We start with a nanobody of 118 residues that has no reliably predicted way of sitting on its target, a PqqD family protein from Sphingomonadales. Every structure and binding effect here is computed rather than measured.

The target, which may be one domain of the protein, reads: MHATFVRAPDVPTAEFGDELAVMDLKSGAYIAFNRTAADIWKLLESPRSLEQLCETLERQYRIDPERCREDVEGLLRELEQMGVIHRRDG

The starting nanobody reads: EVQLQASGGGLVQPGGSLRLSCAASGITTIPNGMSWYRQAPGKQREVVATINSDGSTDYQDSVEGRFTISRDMAKNTVYLQMNSLKPEDTAVYFCNARVGKYVDIYYWGQGTQVTVSS

This is the structural model for those sequences.
Amino acid sequence: MHATFVRAPDVPTAEFGDELAVMDLKSGAYIAFNRTAADIWKLLESPRSLEQLCETLERQYRIDPERCREDVEGLLRELEQMGVIHRRDG
Amino acid sequence: EVQLQASGGGLVQPGGSLRLSCAASGITTIPNGMSWYRQAPGKQREVVATINSDGSTDYQDSVEGRFTISRDMAKNTVYLQMNSLKPEDTAVYFCNARVGKYVDIYYWGQGTQVTVSS
């Protein structure tokens, strides 16, 4: 019983140095990802659960697991609200 | 949809004051930090002031003592009080919001023009 998340098709992206940006063409606003958030964006090419994302980041980075989960939950919430990822309940 | 609307810019004489505001809407998580940046023509965008979720603030050396960043949590709005303005403060001012600490994203909005000229 774990929801998964995956990127919506055809989301415009651009790289600016070490950052990745996603454009909301309707508003002209954009978001930029730091390197860690960009890694999550890349993983979401395939459906991933929150647990899978956190486990992957915890292996790659020395960060507090509880703070990592909070950050990833926040990221997923914002991306879903923007419509650039899809939630799949399973 | 997420919007960061910066306003309050204008033309002011040296020594004058302006108060910029940046209203955030559509962000479901309280930002971990919000910042003001500025960009003069032909120059790189640079951070001016930051207010973190714990209320702590940081300032660029050139503006410390003259600029004050503050926040109204109820309105999801951040302010930049700019006093003793100088011609070198002339720039487009942008605000951004950071969500997250280790895994974070930055929301950028439209800027507001500040011109300091006699």
């Amino acid at each position: 019983m774990h929801a998964t998340f995956v990127r919506a098709p055809d989301v415009p992206t651009a790289e600016f140095g070490d950052e990745l940006a996603v454009m909301d063409l309707k508003s002209g606003a954009y978001i930029a990802f730091n390197r860690t958030a960009a890694d999550i964006w890349k993983l979401l090419e395939s459906p991933r659960s929150l647990e899978q994302l956190c486990e992957t980041l915890e292996r790659q980075y020395r960060i507090d697991p509880e703070r990592c989960r909070e950050d990833v939950e926040g990221l997923l919430r914002e991306l879903e609200q923007m419509g650039v990822i899809h939630r799949r309940d399973g | 949809e997420v919007q960061l609307q910066a306003s309050g810019g204008g033309l002011v004489q040296p020594g004058g004051s302006l108060r910029l505001s940046c209203a955030a809407s559509g962000i479901t998580t309280i930002p971990n930090g919000m910042s003001w940046y500025r960009q003069a023509p032909g120059k790189q965008r640079e951070v001016v002031a930051t207010i973190n979720s714990d209320g702590s603030t940081d300032y660029q050396d050139s503006v410390e003592g003259r600029f004050t960043i503050s926040r109204d949590m109820a309105k999801n709005t951040v302010y930049l009080q700019m006093n003793s303005l100088k011609p070198e403060d002339t720039a487009v001012y942008f605000c951004n919001a950071r969500v997250g600490k280790y895994v974070d994203i930055y929301y950028w909005g439209q800027g507001t023009q500040v011109t300091v000229s006699s």

Numbering runs sequentially along each chain, with no antibody scheme. Each design is compared with the parent sequence, meaning the best one so far.

We begin with G100K, in the binder's CDR3 loop, which decreases its predicted affinity for the target. Lysine puts a long, positive side chain where glycine has none, and restricts the backbone. Either could matter, but neither version has a dependable pose to tell us.

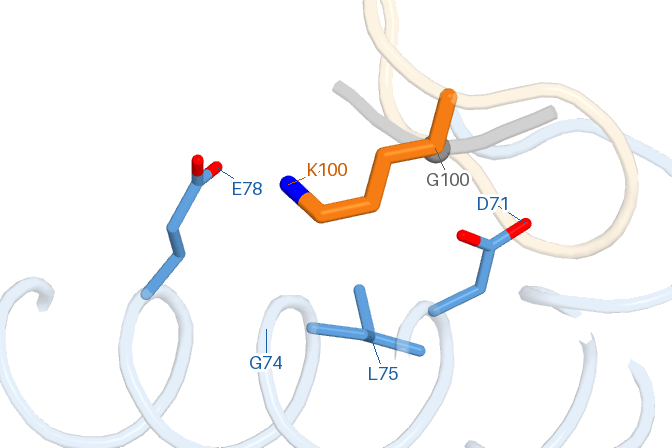
G100K with target D71, G74, L75 and E78; close-ups show old side chains in gray, new ones in orange and target residues in blue. These views use one predicted model apiece and draw its polar contacts as dashes; the text counts only contacts that most of the models share.

Relative to the parent sequence, T28V+G100D is predicted to disfavor complex formation. Valine removes a hydroxyl from CDR1, while aspartate adds a negative charge to CDR3. The binder's placement remains uncertain, and we can't separate the two effects.

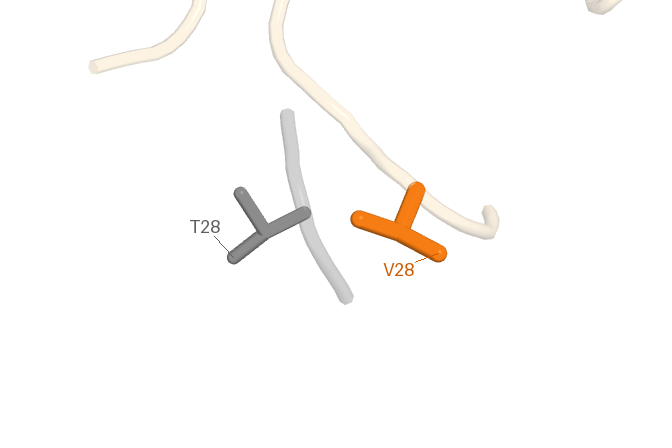
T28V, with the old binder laid onto the new pose and no target residue near enough to draw.

Think of I105F+Y106W as a predicted downgrade to binding. Both swaps enlarge hydrophobic side chains in CDR3. Bigger rings may be harder to accommodate, though without a settled pose we can't point to a clash.

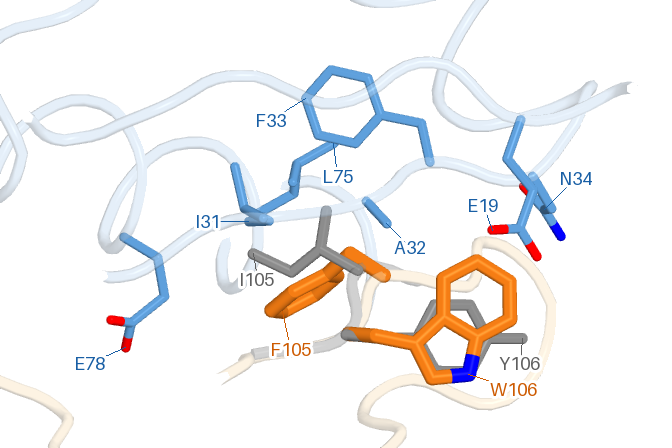
I105F+Y106W with target E19, I31, A32, F33, N34, L75 and E78.

Following I27W, the modelled complex shows impaired binding. This CDR1 position trades a branched aliphatic side chain for a broad indole ring. We have no trustworthy contacts to explain the loss.

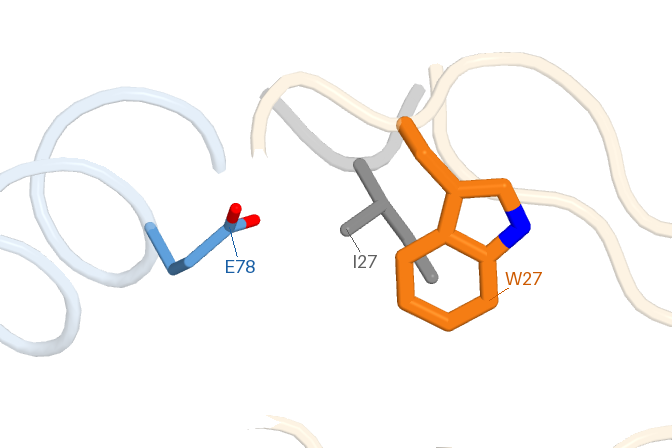
I27W beside target E78.

Within the binder, G33A leaves predicted affinity about the same. Alanine adds just a methyl group to CDR1, and the binder still finds no clear seat on the target. The parent sequence stays as it is.

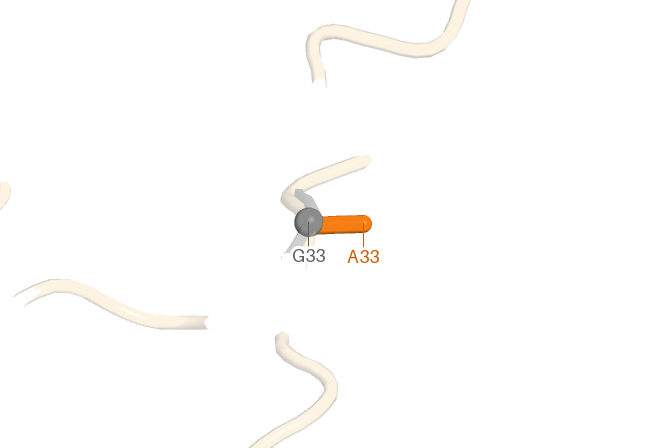
G33A, with the old binder superimposed on the new pose and no target residue in range.

Compared with that parent, G100S+K101R is expected to disfavor the complex. In CDR3, serine adds a small polar group and arginine preserves a positive charge. Every replacement of G100 we've seen belongs to a poorer design, so the loop may need glycine's flexibility, although only G100K tests that position alone.

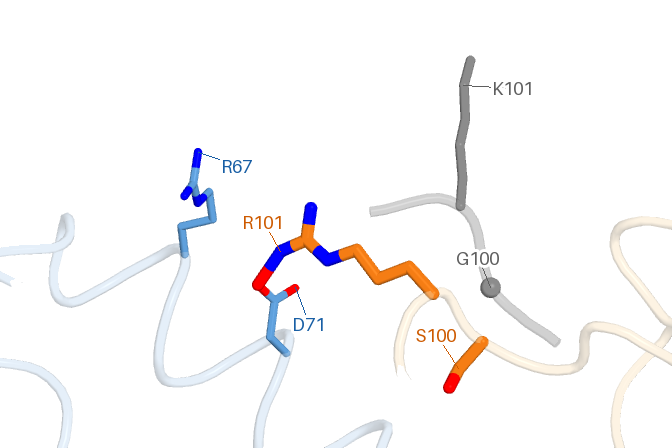
G100S+K101R with target R67 and D71, the old binder laid onto the new pose.

Y102R+Y106N amounts to a downgrade in computed binding. CDR3 gives up two aromatic rings for a charged side chain and a small amide. Lost packing surface is a plausible cause, but the pose is too uncertain to confirm it.

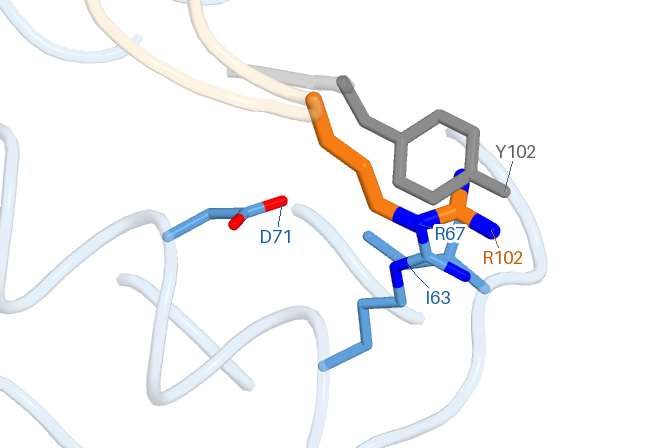
Y102R with target I63, R67 and D71.

After T28N, the complex shows essentially unchanged binding in the prediction. One small polar side chain replaces another in CDR1, and the placement stays unresolved. We keep the threonine.

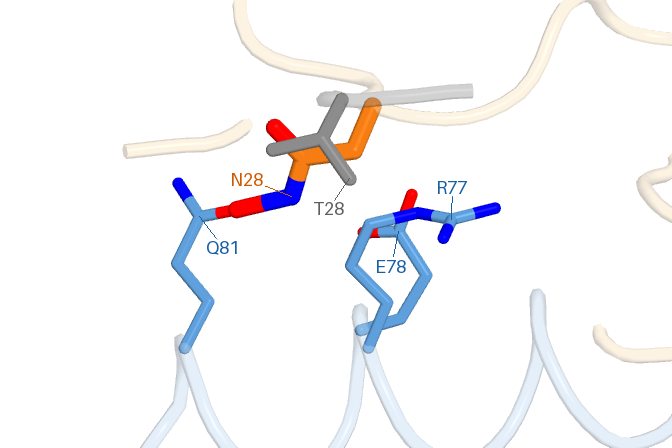
T28N with target R77, E78 and Q81.

The V103D+Y107R change lowers the binder's predicted affinity. Both swaps put charges in place of largely hydrophobic CDR3 side chains. Charges are costly to bury without a partner, though we can't tell whether these would be buried.

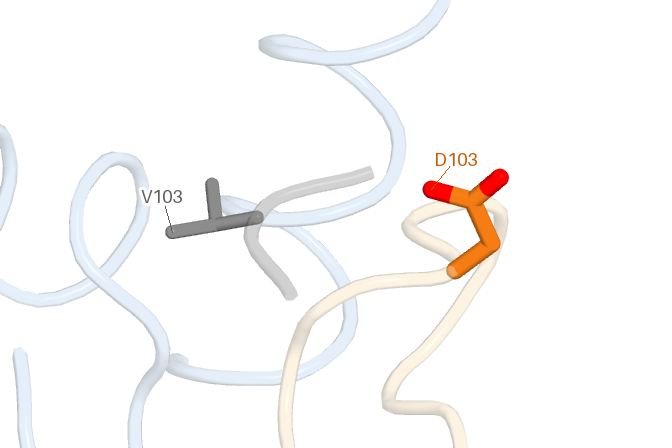
V103D, with the old binder overlaid on the new pose and no target residue close enough to show.

Against the parent sequence, I105P is computed to disfavor complex formation. Proline constrains the CDR3 backbone and removes an amide hydrogen, along with isoleucine's reach. With no reliable pose, those explanations all stay open.

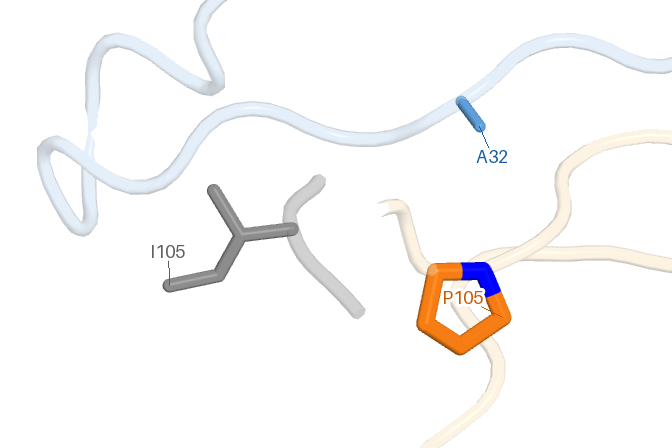
I105P with target A32, the old binder laid onto the new pose.

Think of N32I+G100F+I105R+Y106F as a step down in predicted binding. CDR1 loses a polar amide, while CDR3 gains a ring and a charge and loses a hydroxyl. The binder's position is still undefined, and no single swap can take the blame. Our parent remains the starting design.

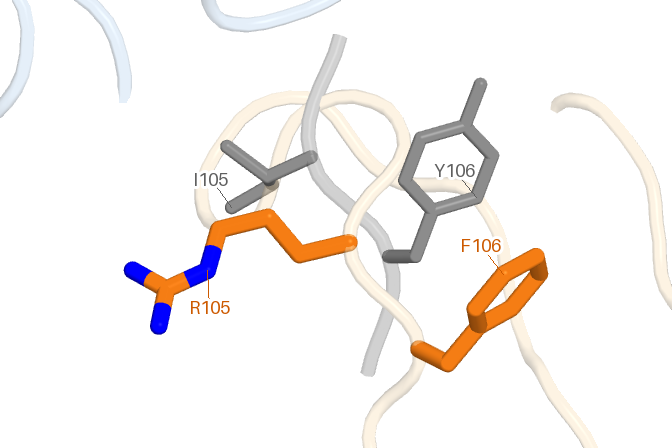
I105R+Y106F, with the old binder placed on the new pose and no target residue within drawing distance.

Following T28I, the modelled complex shows improved binding. With threonine we have no dependable pose, and with isoleucine we can read the contacts. In CDR1, I28 rests against R77, E78 and Q81 on a target helix and makes a backbone hydrogen bond to E78.

Those target residues have polar tips, but their stems are hydrocarbon, and isoleucine probably covers those stems better. That fits asparagine bringing no gain, while valine's effect is obscured by the accompanying G100D. T28I joins the parent sequence.

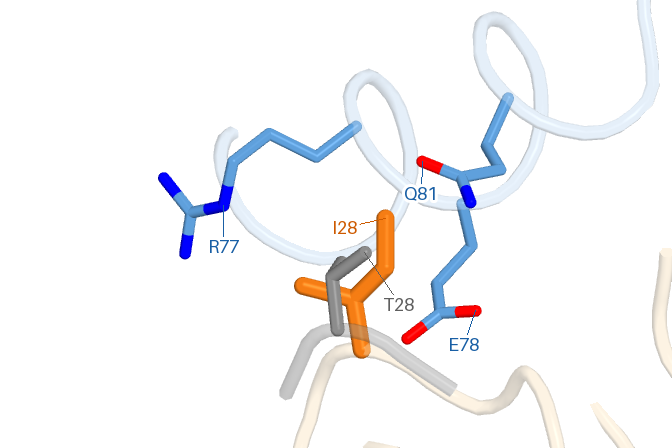
T28I with target R77, E78 and Q81.

Within the binder, I28R+V99P+K101P+Y106F sharply decreases predicted affinity. In the parent, I28 lies on the target helix, V99 grazes target E78, and Y106 pairs its backbone with target A32. Binder K101 makes a backbone hydrogen bond to target D71, despite sitting near the like charge of target R67.

After the swaps, the pose is uncertain again. Arginine might be repelled by target R77, and two prolines might distort CDR3, with P101 unable to donate a backbone hydrogen bond. We can't isolate the cause, and the parent stands.

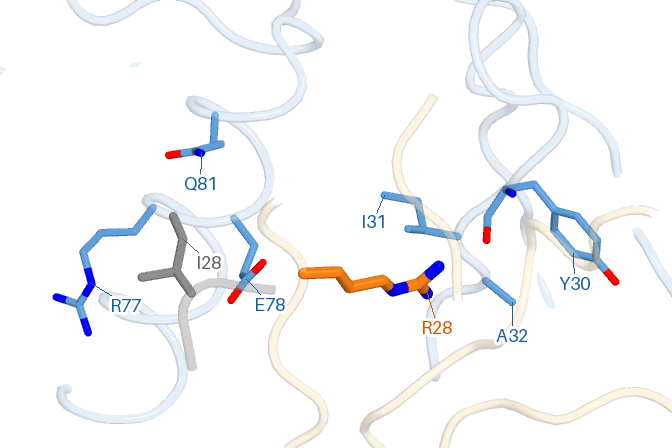
I28R with target Y30, I31, A32, R77, E78 and Q81, the variant laid onto the earlier design's pose.

Relative to the parent sequence, D104S is predicted to favor complex formation. In CDR3, D104 leans on N34 in a target loop and forms backbone hydrogen bonds with it, but also holds a negative charge close to target D71. Serine keeps those N34 contacts and drops the charge. The likely gain is relief of repulsion between two acids, and we carry D104S forward.

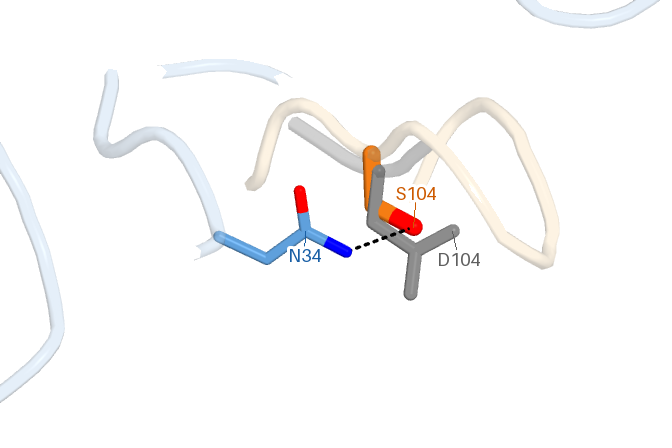
D104S beside target N34.

I28H+V103Y comes out as a large downgrade to computed binding. The parent's I28 covers target R77, E78 and Q81, while its V103 nestles against target T36, A37 and D71, with a backbone hydrogen bond to D71. The new design has no convincing placement. Tyrosine may be too big for valine's space, and histidine may suit the helix less well than isoleucine. We keep neither.

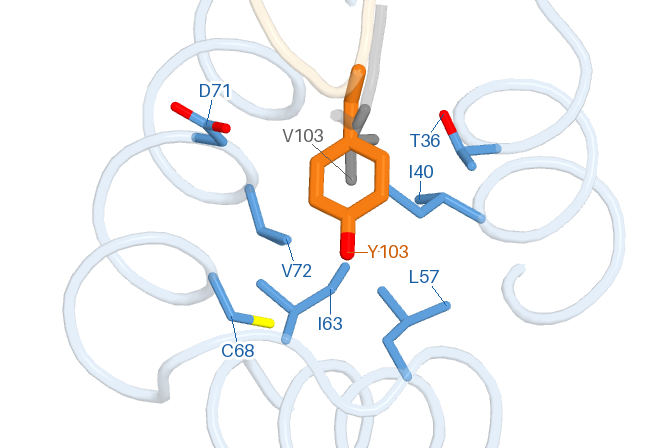
V103Y with target T36, I40, L57, I63, C68, D71 and V72.

After T29L+Y102P, the complex shows severely impaired binding in the prediction. The binder's T29 hydrogen-bonds to target E78 through both side chain and backbone. Leucine keeps the backbone bond and touches target G74 as well as E78, but loses the hydroxyl's bond.

In CDR3, Y102 makes backbone hydrogen bonds to target N34, T36 and D71 and lies against I63 and R67. Proline retains only the N34 bond and the I63 contact. Both swaps thin out the polar network, so either could contribute, and the parent is unchanged.

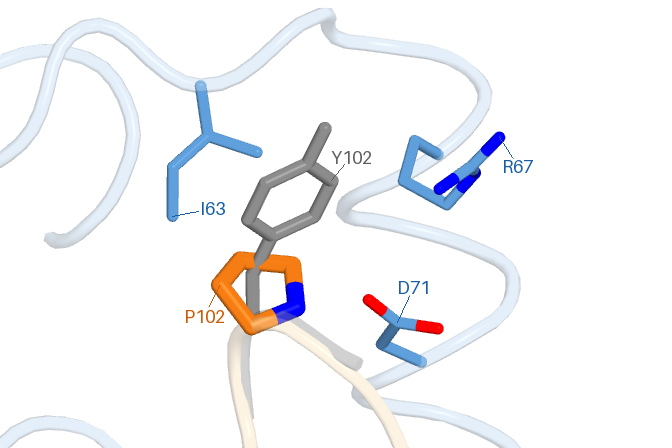
Y102P with target I63, R67 and D71.

The V99I+Y106F change in CDR3 increases the binder's predicted affinity. Isoleucine only brushes target E78, as valine does. Phenylalanine, like tyrosine, sits against A32 on a target strand and pairs with its backbone, so those contacts don't need the hydroxyl.

What's new is next door, where binder Y107 gains contact with target L25. The loop may settle a little differently, but the swapped residues' own contacts don't explain the gain. Both swaps enter the parent sequence.

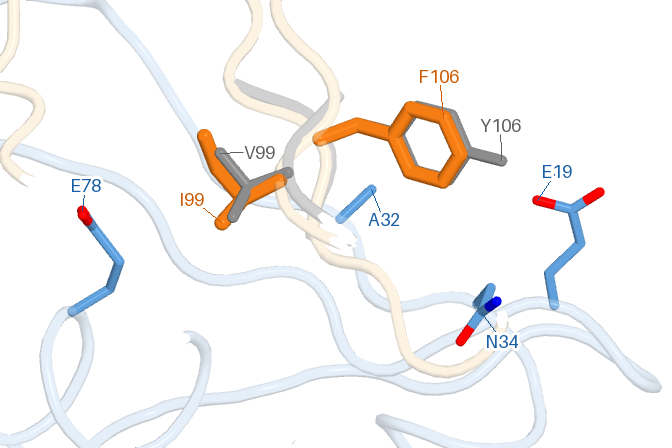
V99I+Y106F with target E19, A32, N34 and E78.

Compared with that parent, I30R+G33A+R98Q+Y107F is expected to favor the complex. Positions 30 and 33 in CDR1 and 98 in CDR3 make no consistent target contact before or after. Binder Y107 fits against target L25, I31, E78 and M82 and hydrogen-bonds to E78. Phenylalanine keeps that packing and gives up the bond.

A mostly hydrophobic patch may prefer the plain ring, or the other swaps may act through loop shape. G33A alone is about neutral in the starting design, but nothing isolates its role here, so all four are kept as a group.

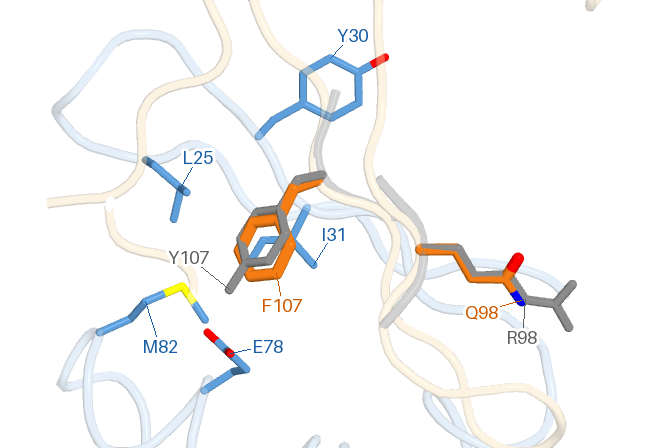
R98Q+Y107F with target L25, Y30, I31, E78 and M82.

That makes the best design overall T28I+I30R+G33A+R98Q+V99I+D104S+Y106F+Y107F. It is predicted to bind far better than the start, with a confidently modelled interface.

Its sequence is: EVQLQASGGGLVQPGGSLRLSCAASGIITRPNAMSWYRQAPGKQREVVATINSDGSTDYQDSVEGRFTISRDMAKNTVYLQMNSLKPEDTAVYFCNAQIGKYVSIFFWGQGTQVTVSS

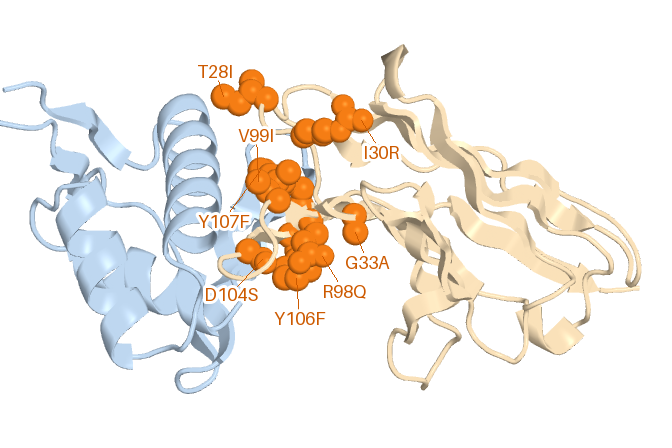
The whole final complex, with the target in pale blue, the binder in pale orange and side chains that differ from the start as orange spheres.

So what does this target want? The predictions favor a binder that runs its backbone along the target's, pairing S104, F106 and framework W108 with target N34, A32 and Y30, respectively. Hydrophobic side chains fill in around that pairing. Binder V103 meets target T36, A37, L57, D71 and V72, binder I105 meets target I31, F33, L75 and E78, and binder F107 covers target L25, I31, E78 and M82. The framework adds support, with E1 on target S27, V2 on target L25 and M82, and R45 hydrogen-bonded to target Y30.

They also favor hydrogen bonds to two target acids: D71 from binder positions 101 to 103, and E78 from positions 28 and 29. The preferred design has an aliphatic isoleucine at 28, a hydroxyl at 29, glycine at 100, branched hydrophobes at 103 and 105, a small neutral residue at 104, and aromatic rings at 102, 106 and 107.

What the predictions disfavor is a negative charge at binder position 104, near target D71, along with tryptophan at 27, lysine at 100 and proline at 105. They also caution against other CDR3 prolines and against bulk or charge at 103, though that evidence comes only from swaps made in combination.